# Editing a three-helix minibinder against archaeal Rrp4

The starting design was a 67-residue minibinder of three helices, and the modelling could not place it on its target with any confidence. That target was Rrp4, a component of the RNA-degrading exosome complex of Archaea. All structures and effects on binding described here came from computation, not from experiment.

Target sequence: MPERKTVVPGELIGRDKKAGENTYRDGDSVYASVYGFKNDKGREVEVLPIRSSYIPNEGDKVIGIVTDVNFNCWYLDINSPYDARLPISLHPEYIETGDLEQHLRIDDAVIVEVTEVDKEKNVSAKMDEKGLKKLESGRIIEISPPKVPRVIGKNASMISMLKRETNCDLYVGQNGRIWVSGSECRVNDAINAIKMIEKKSNISGLTDKIRNYLKEEEE

Starting binder sequence: HRMTRREKPREIQREIEEAERRARERFDELFLKLPDELVKEFVELYNERGLDFEEGIELLEEMLAAQ

Here is the predicted structure of the unmutated complex.
């Protein structure tokens, strides 16, 4: 019988069927290759992917990870199908050509602002304004980018509560990356709370329950 | 027996997990009823809007009601 449901990579989704998009076959069995919705077409089964991709917009402030360095710019993974360029001239310190790796290396994390997204989806960023910086310590977690507003809350109420109750430094990138810094115990508490907020469902009083959870961790 | 500090966080996490399970079950029920010709449209909207299961239920209900 036809069946529709969410499936995870490696889940058996059919037998004796044609392996459609985003599936793989092993003998008579067909498995999902990605997270998504199973779509059973009768003689064929496919998976329609579920994606939480960040799409860059000018003015967005995001957390990027350096993926490459050339003579005059860094390339950043910004949790998007499109990488961003950070030109040497938009770094806060003067840097001579050839000295880029003394300031940012592959795998370094940075807070940057998207300055341009052109018609061909070339993304440019800057780091030369207050609040844009290299992240030297702390932890970075990822949430689904469309869920960022849940973590900020109306009038920044949720993020303010998280900062206050955990005494952690927190930065929420619009690309779904969140930087958390503080004592190890409180960082773990903040991360747990953020993940609960991301998965918010119809639980009455979730904000109050999280606040109470965070206060009790101070014992 | 008084609940320990560790037991309270697990209760909240368990509540969230149960709510997610119920939402997924309800989502799957509605998704099964969606006409085949609307499935790809639904998935496109789901991904474009960054929905979760609860928000997806609302969209499914709207699309089914328009039938």
């Amino acid at each position: 019988m036809p069946e529709r449901k969410t499936v995870v990579p490696g889940e058996l989704i059919g037998r004796d069927k044609k392996a459609g998009e985003n599936t793989y076959r092993d003998g008579d069995s067909v498995y999902a290759s990605v997270y998504g919705f199973k779509n059973d077409k009768g003689r064929e089964v496919e998976v329609l992917p579920i994606r939480s991709s960040y799409i860059p917009n000018e003015g967005d402030k995001v957390i990027g990870i350096v993926t490459d360095v050339n003579f005059n710019c860094w390339y950043l993974d910004i949790n998007s199908p499109y990488d961003a360029r950070l030109p040497i001239s938009l770094h806060p310190e003067y840097i001579e050509t050839g000295d880029l790796e003394q300031h940012l290396r592959i795998d370094d994390a940075v807070i940057v602002e998207v300055t341009e997204v052109d018609k061909e989806k070339n993304v440019s960023a800057k780091m030369d304004e207050k609040g844009l910086k290299k992240l030297e310590s702390g932890r970075i977690i990822e949430i689904s980018p469309p869920k960022v507003p849940r973590v900020i809350g109306k009038n920044a109420s949720m993020i303010s509560m998280l900062k206050r109750e955990t005494n952690c430094d927190l930065y929420v990138g619009q690309n779904g990356r969140i930087w958390v810094s503080g004592s190890e115990c409180r960082v773990n508490d903040a991360i747990n709370a953020i993940k609960m907020i991301e998965k918010k469902s119809n639980i009455s009083g979730l904000t109050d329950k999280i606040r109470n959870y965070l206060k009790e961790e101070e014992e | 027996h008084r609940m320990t500090r560790r037991e309270k966080p697990r209760e909240i996490q368990r509540e969230i997990e149960e709510a997610e399970r119920r939402a997924r079950e309800r989502f799957d029920e509605l998704f099964l009823k969606l006409p085949d010709e609307l499935v790809k449209e639904f998935v496109e909207l789901y991904n474009e809007r960054g929905l979760d299961f609860e928000e997806g239920i609302e969209l499914l209900e709207e699309m089914l009601a328009a039938q």

Each round edited the current lead, meaning the best design up to that point, and was compared with it. Residues belong to the binder unless marked as the target's.

## Round 1: Phe42→Ile

The edit Phe42→Ile, in the second helix, left the ranking about the same. The smaller, branched side chain found no consistent partner on the target, and the starting design remained the current lead.

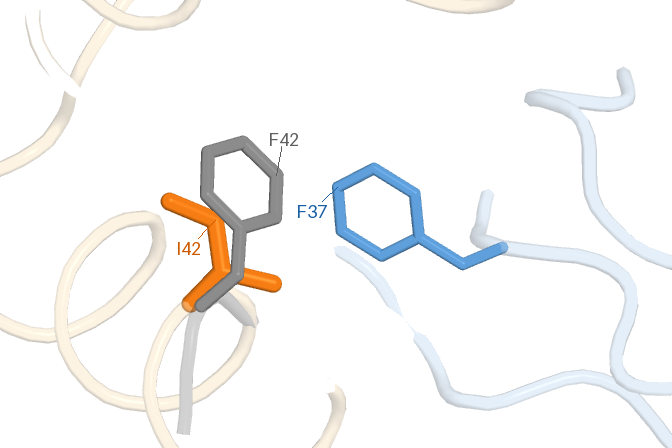
Phe42→Ile beside target Phe37, with the old side chain in gray, the new one in orange and the target in blue. The close-ups each come from a single predicted structure, whose polar contacts are dashed; the text counts only contacts that most of the models share.

## Round 2: Ile12→Ala, Ile16→Asp, Glu20→Tyr and Asp36→Pro

Together, Ile12→Ala, Ile16→Asp, Glu20→Tyr and Asp36→Pro gave a poorer predicted binder and were dropped. Neither design had a reliable placement, so contacts could not explain the result. Removing both isoleucines from the first helix may have cost useful hydrophobic surface, but no edit was isolated.

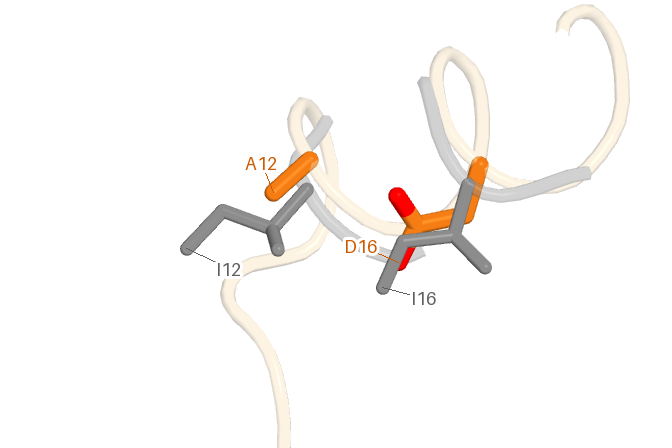
Ile16→Asp and Ile12→Ala, with the earlier binder overlaid on the variant's pose and no target residue near enough to draw.

## Round 3: Phe27→Met, Phe31→Trp, Asp52→His and Glu54→Ala

The variant carrying Phe27→Met, Phe31→Trp, Asp52→His and Glu54→Ala ranked lower and was set aside. It altered two aromatic residues in the first helix and removed acids from the third helix and the loop before it. Its position on the target stayed uncertain, leaving the cause unknown.

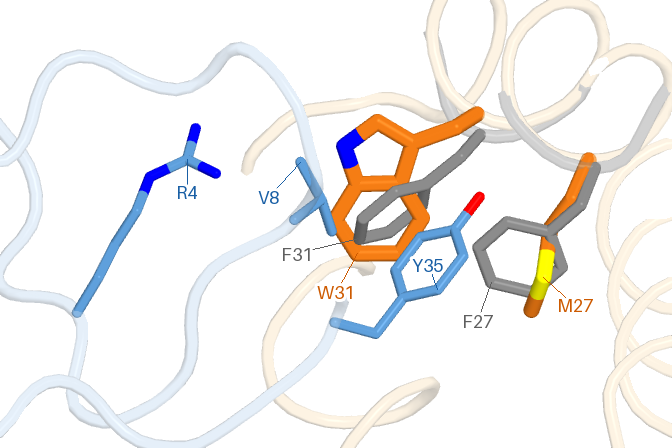
Phe31→Trp and Phe27→Met near target Arg4, Val8 and Tyr35, with the earlier binder overlaid on the variant's pose.

## Round 4: Lys40→Tyr

With Lys40→Tyr, in the second helix, the design was predicted to bind far better. The lysine version had lacked a settled placement, whereas Tyr40 hydrogen-bonded to target Glu46 and lay against both that residue and target Leu48.

These target strand residues present a carboxylate beside a hydrophobic side chain. Tyrosine probably suited them because its ring can cover nonpolar surface while its hydroxyl donates a hydrogen bond. This variant became the current lead.

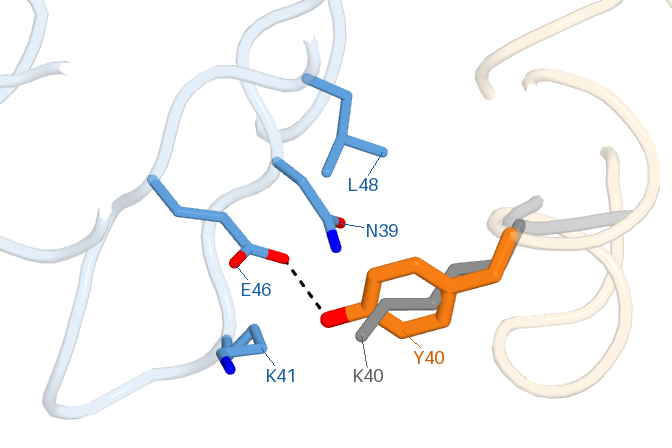
Lys40→Tyr with target Asn39, Lys41, Glu46 and Leu48.

## Round 5: Asp28→Glu

The design ranked higher after Asp28→Glu, in the first helix. Aspartate had only grazed target Lys5 and Thr6. Glutamate rested against that lysine and hydrogen-bonded to both the backbone and the side chain of the threonine.

Since the charge was unchanged, the likely benefit was the reach of one extra methylene group. The edit was kept, although a hydrogen bond from the Leu32 backbone to target Arg4 disappeared.

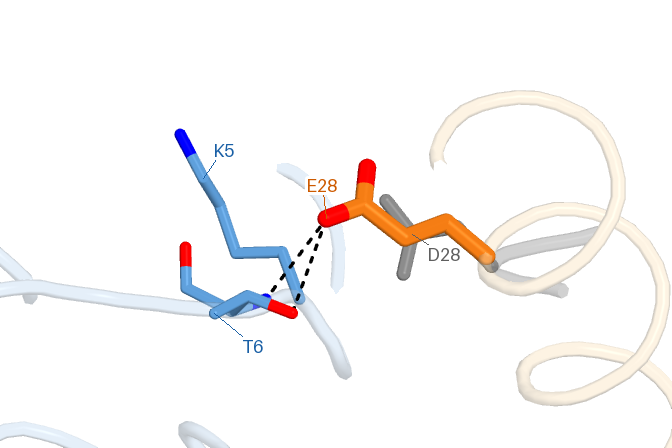
Asp28→Glu with target Lys5 and Thr6.

## Round 6: Phe31→Tyr

Phe31→Tyr produced a poorer predicted binder. In the first helix, Phe31 had lain against target Arg4 and Phe37, with its backbone hydrogen-bonded to that arginine. Tyrosine retained both neighbours, reached target Lys5 and bonded to the backbone of target Lys38.

Elsewhere, Phe42 met target Phe37, and Leu32 regained its backbone bond but lost its packing against target Glu3 and Arg4. Accommodating the hydroxyl may have cost more than the new contacts returned. Phenylalanine was retained.

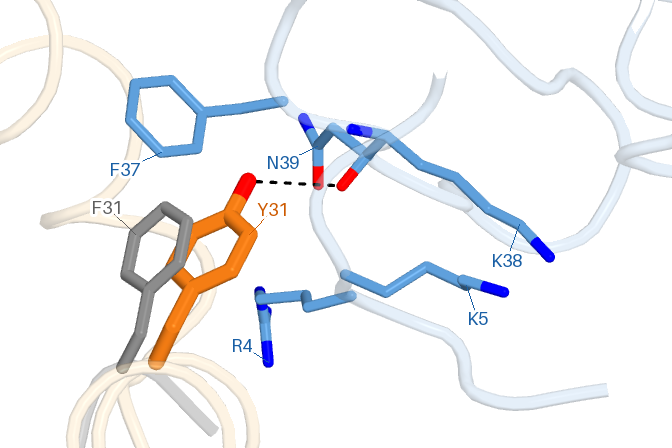
Phe31→Tyr among target Arg4, Lys5, Phe37 and Lys38.

## Round 7: Asn47→Thr

After Asn47→Thr, in the second helix, the design was predicted to bind far worse. Asn47 had hydrogen-bonded to the backbone of target Pro49 and Arg51 while touching target Ile50. With threonine, the binder could no longer be placed reliably. Its shorter, branched side chain probably could not reproduce the bonds made by the amide, and the edit was rejected.

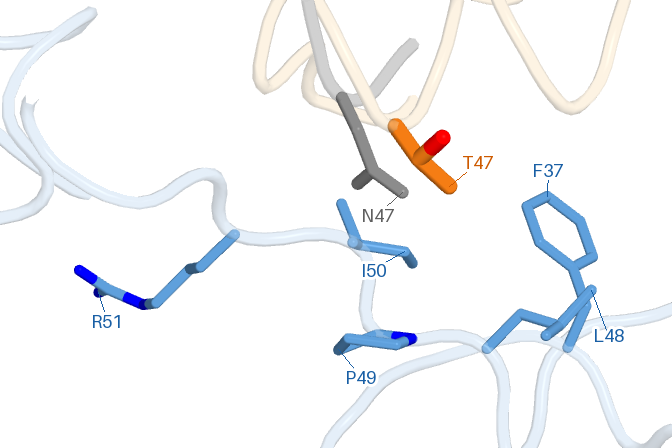
Asn47→Thr with target Phe37, Leu48, Pro49, Ile50 and Arg51.

## Round 8: Glu15→Ala, Ile16→Phe, Glu20→Asp and Asn47→Gly

Combining Glu15→Ala, Ile16→Phe, Glu20→Asp and Asn47→Gly sent the design far lower in the ranking. In the current lead, Glu15 formed a salt bridge with target Lys209, Ile16 nestled against target Met196, Lys200 and Ile203, and Glu20 touched target Lys200.

The variant had no dependable pose and was discarded. Given the previous round, losing the Asn47 amide was a plausible cause, though the first-helix edits could also have contributed.

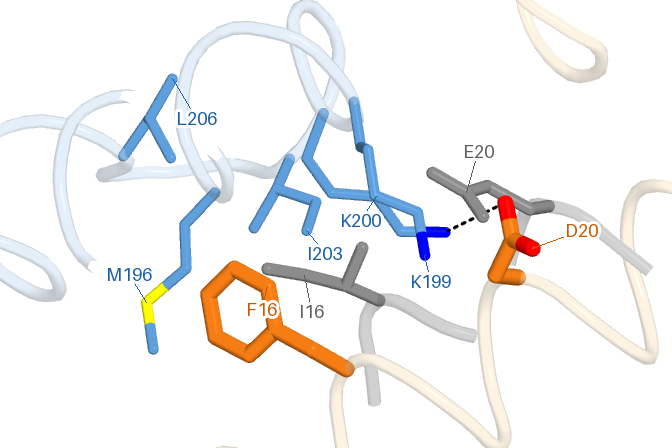
Ile16→Phe and Glu20→Asp with target Met196, Lys199, Lys200 and Ile203.

## Round 9: Val43→Thr

Val43→Thr made essentially no difference to predicted binding. Both side chains, which are similar in shape, sat against target Phe37 and Leu48 from the second helix, so this site appeared to tolerate a hydroxyl. Phe42 gained contact with target Phe37 and Asp52 a salt bridge to target Lys147, but the current lead stood.

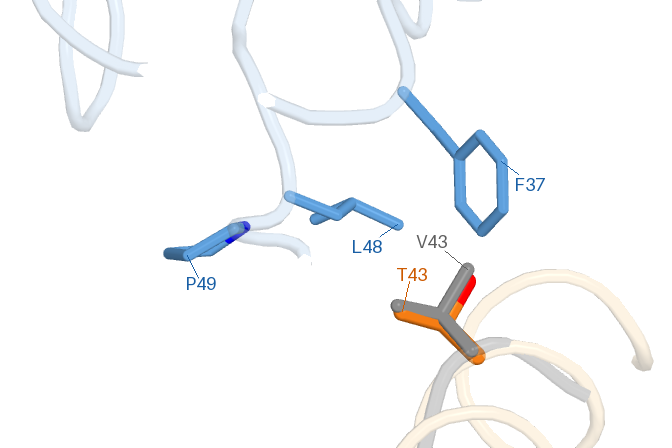
Val43→Thr with target Phe37, Leu48 and Pro49.

## Round 10: Arg5→Asn, Ile12→Asp, Glu54→Thr and Glu55→Gln

A far poorer predicted binder resulted from Arg5→Asn, Ile12→Asp, Glu54→Thr and Glu55→Gln. Beforehand, Arg5 had paired with target Asp189, Ile12 had leaned on target Met196 and Lys209, Glu54 had hydrogen-bonded to target Asn202, and Glu55 had formed salt bridges with target Lys147 and Arg150.

The variant lost its defined placement and was not kept. Putting a charge on a hydrophobic contact and removing salt bridges were both plausible causes that this round could not separate.

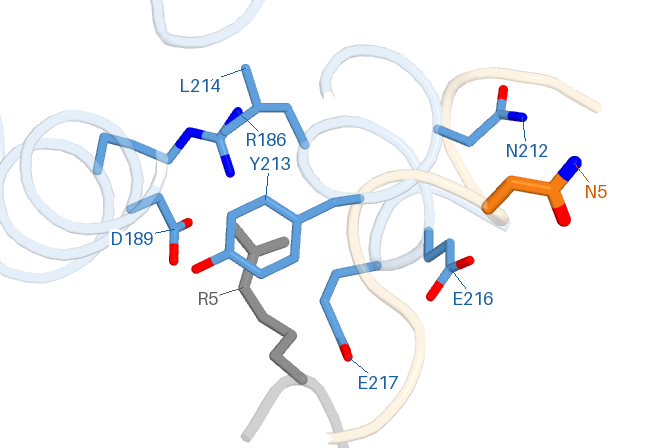
Arg5→Asn near target Arg186, Asp189, Tyr213 and Glu217, with the variant overlaid on the earlier design's pose.

## Round 11: Ile12→Trp, Ile16→Asp, Phe31→Tyr and Glu54→Gln

The design with Ile12→Trp, Ile16→Asp, Phe31→Tyr and Glu54→Gln ranked far lower and was abandoned. The binder shifted, and positions 12, 16 and 54 lost their hold on the target region around Met196, Lys200 and Asn202. Pro9 also left target Tyr213, and Glu15 parted from target Lys209.

Tyr31 repeated its contacts from round 6, where it had been unfavourable alone. The larger decline here suggested an added cost from disengaging the early part of the first helix.

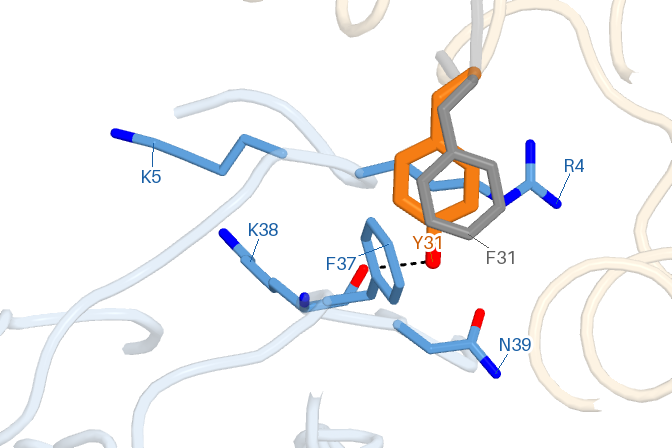
Phe31→Tyr with target Arg4, Lys5, Phe37 and Lys38, the earlier binder being overlaid on the variant's pose.

## Round 12: Asn47→Asp

The Asn47→Asp variant was predicted to bind far worse. Aspartate still touched target Ile50 and bonded to the backbone of target Arg51, but it exchanged the backbone bond to target Pro49 for one to target Ser52. Farther away, Glu28 lost its hydrogen bonds to target Thr6.

Aspartate resembles asparagine in shape but lacks the amide NH₂ that can donate to a backbone carbonyl. That donor was probably important here, and Asn47 stayed.

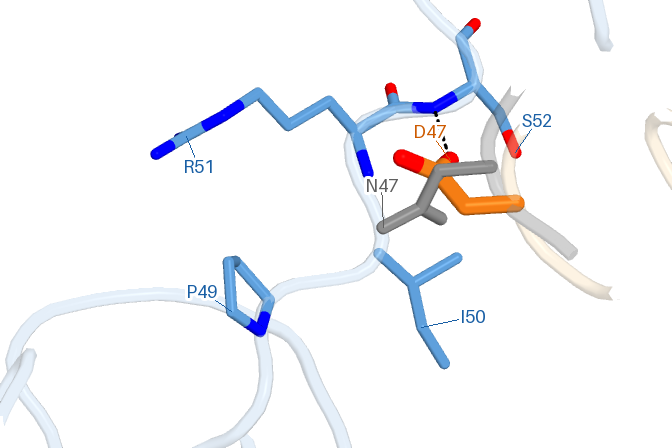
Asn47→Asp with target Pro49, Ile50, Arg51 and Ser52.

## Round 13: Lys8→Glu, Glu15→Asp, Phe27→Tyr and Asn47→Gln

Lys8→Glu, Glu15→Asp, Phe27→Tyr and Asn47→Gln jointly ranked far lower, and none was carried forward. Lys8 had touched target Glu216, Glu15 had paired with target Lys209, and Phe27 had met target Phe37. The variant could not be positioned with confidence.

Glutamine keeps an amide but carries it farther out, which may have spoiled the fit of position 47 to the target backbone. The accompanying edits left that reading unproven.

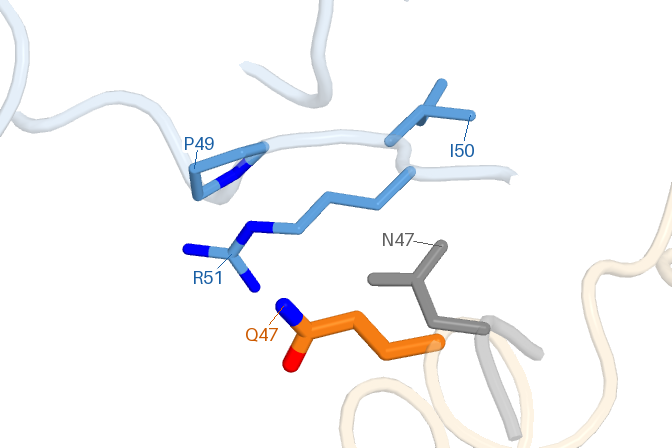
Asn47→Gln with target Pro49, Ile50 and Arg51, the variant being overlaid on the earlier design's pose.

## Round 14: Leu51→Asp

Leu51→Asp, in the loop between the second and third helices, yielded a poorer predicted binder. Leucine had merely brushed target Lys147, whereas aspartate hydrogen-bonded to target Tyr35 and lay against it and target Ile50.

Target Lys147 gained bonds to the Arg49 backbone and to Asp52 but lost its bond to the Gly50 backbone, and Glu28 no longer hydrogen-bonded to target Thr6. The local gains apparently came at the expense of the wider fit, so leucine remained.

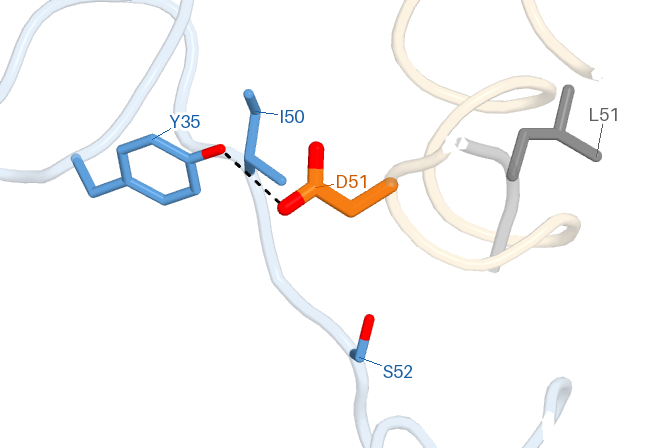
Leu51→Asp with target Tyr35, Ile50 and Ser52, the earlier binder being overlaid on the variant's pose.

## Round 15: Val39→Ile

The ranking was about level after Val39→Ile, in the second helix. Isoleucine preserved the contact with target Arg4 and extended to target Asn39, while the Leu32 backbone bond to target Arg4 returned. There seemed to be room for the extra carbon but little reward, and the edit was not adopted.

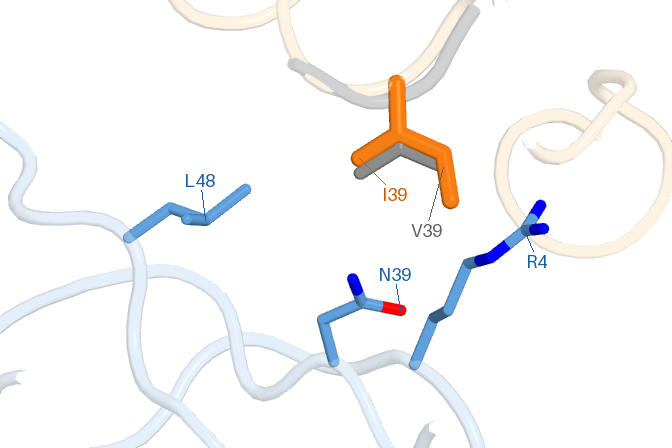
Val39→Ile with target Arg4, Asn39 and Leu48.

## Round 16: Arg5→Glu

The charge reversal Arg5→Glu was predicted to bind about as well as the current lead. Early in the first helix, arginine had paired with target Asp189 and touched target Glu217, but it also sat near the positive charge of target Arg186. Glutamate made no lasting contact. The lost attraction and the relieved repulsion may have roughly cancelled, and Arg5 was left in place.

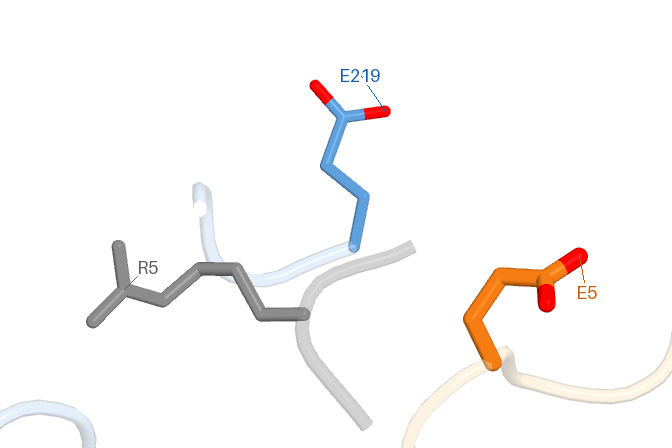
Arg5→Glu near target Glu219, with the earlier binder overlaid on the variant's pose.

## Round 17: Leu51→Thr

With Leu51→Thr, the design ranked far lower. Threonine settled against target Ile50 in place of leucine's slight contact with target Lys147. The Asn47 backbone gained a bond to target Arg51, and Glu54 a salt bridge to target Arg150.

As with aspartate, however, the hydrogen bonds from Gly50 to target Lys147 and from Glu28 to target Thr6 vanished. Leucine, which was again retained, may have held the loop in a shape that seated the whole binder.

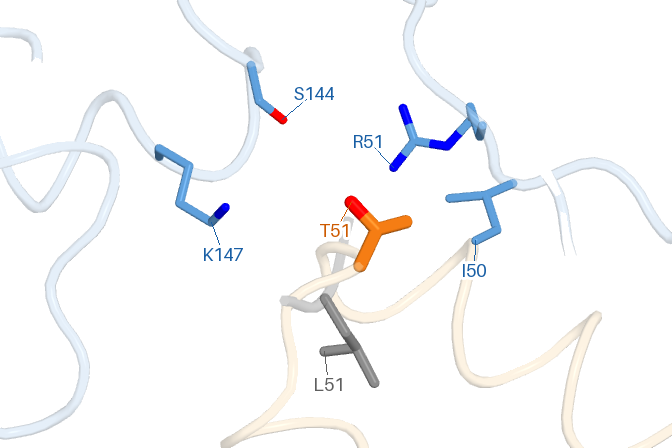
Leu51→Thr with target Ile50, Arg51, Ser144 and Lys147.

## Round 18: Pro9→Leu, Phe27→Leu, Asp36→Pro and Val43→Thr

Pro9→Leu, Phe27→Leu, Asp36→Pro and Val43→Thr together made a better predicted binder, and all were kept. Pro9 had touched only target Tyr213, while Leu9 also reached target Asn192 and Met196. Nearby, Arg5 gained hydrogen bonds to the backbone of target Tyr213 and Lys215, and Lys8 to that of target Asn212.

Leu27 made only glancing contact with target Phe37, Pro36 gave up aspartate's salt bridge to target Arg4, and Thr43 kept valine's neighbours. Leu9 may have helped through added hydrophobic contact and a steadier helix, but it was never tested alone. Only Val43→Thr had been, with little effect.

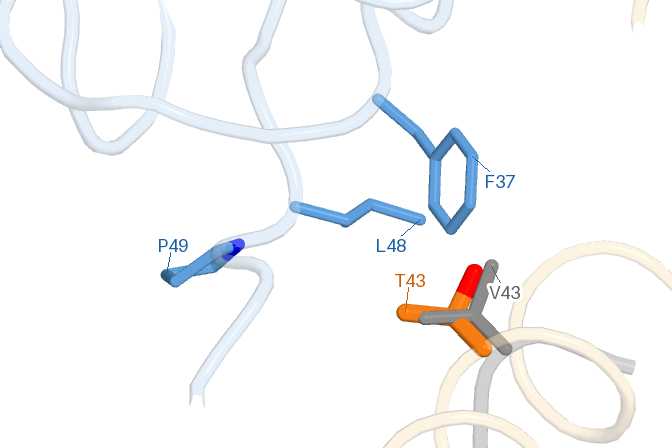
Val43→Thr beside target Phe37, Leu48 and Pro49.

## The final design

The round 18 design was the best overall. It ranked far higher than the start and had a confidently predicted interface, carrying Pro9→Leu, Phe27→Leu, Asp28→Glu, Asp36→Pro, Lys40→Tyr and Val43→Thr.

Final binder sequence: HRMTRREKLREIQREIEEAERRARERLEELFLKLPPELVYEFTELYNERGLDFEEGIELLEEMLAAQ

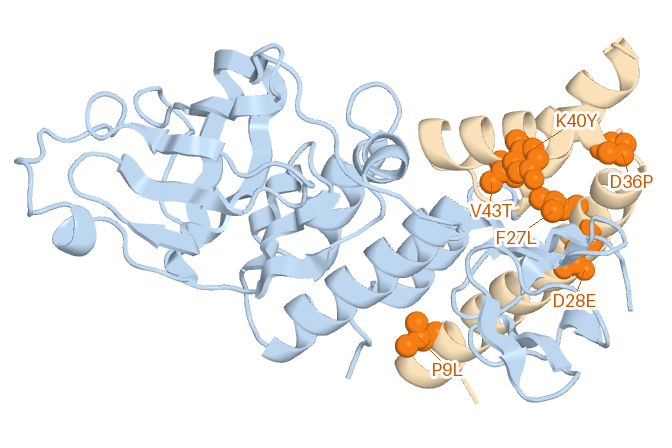
The final complex, with the target in pale blue, the binder in pale orange and side chains that differ from the start as orange spheres.

## What Rrp4 wants from a binder

The predictions most clearly favoured a precise fit to the target's N-terminal strands. This meant tyrosine at position 40 against target Glu46 and Leu48, glutamate at 28 to reach target Thr6, and phenylalanine rather than tyrosine at 31 against target Arg4 and Phe37. They also favoured asparagine at 47, bonded to the backbone of target Pro49 and Arg51, since every variant replacing it ranked far lower.

On the target's C-terminal helices, the models favoured aliphatic side chains at positions 9, 12 and 16 around target Met196. Acids at 15, 52, 54 and 55 complemented target Lys209, Arg150, Lys200 and Lys147. These preferences were less certain because they rested on contacts and combined edits.

Positions 5, 39 and 43 tolerated the single edits tried. The predictions argued against the small polar replacements tried for Leu51 and, more tentatively, against acids at 12 or 16. New contacts did not in themselves improve predicted binding, particularly when established hydrogen bonds were lost elsewhere.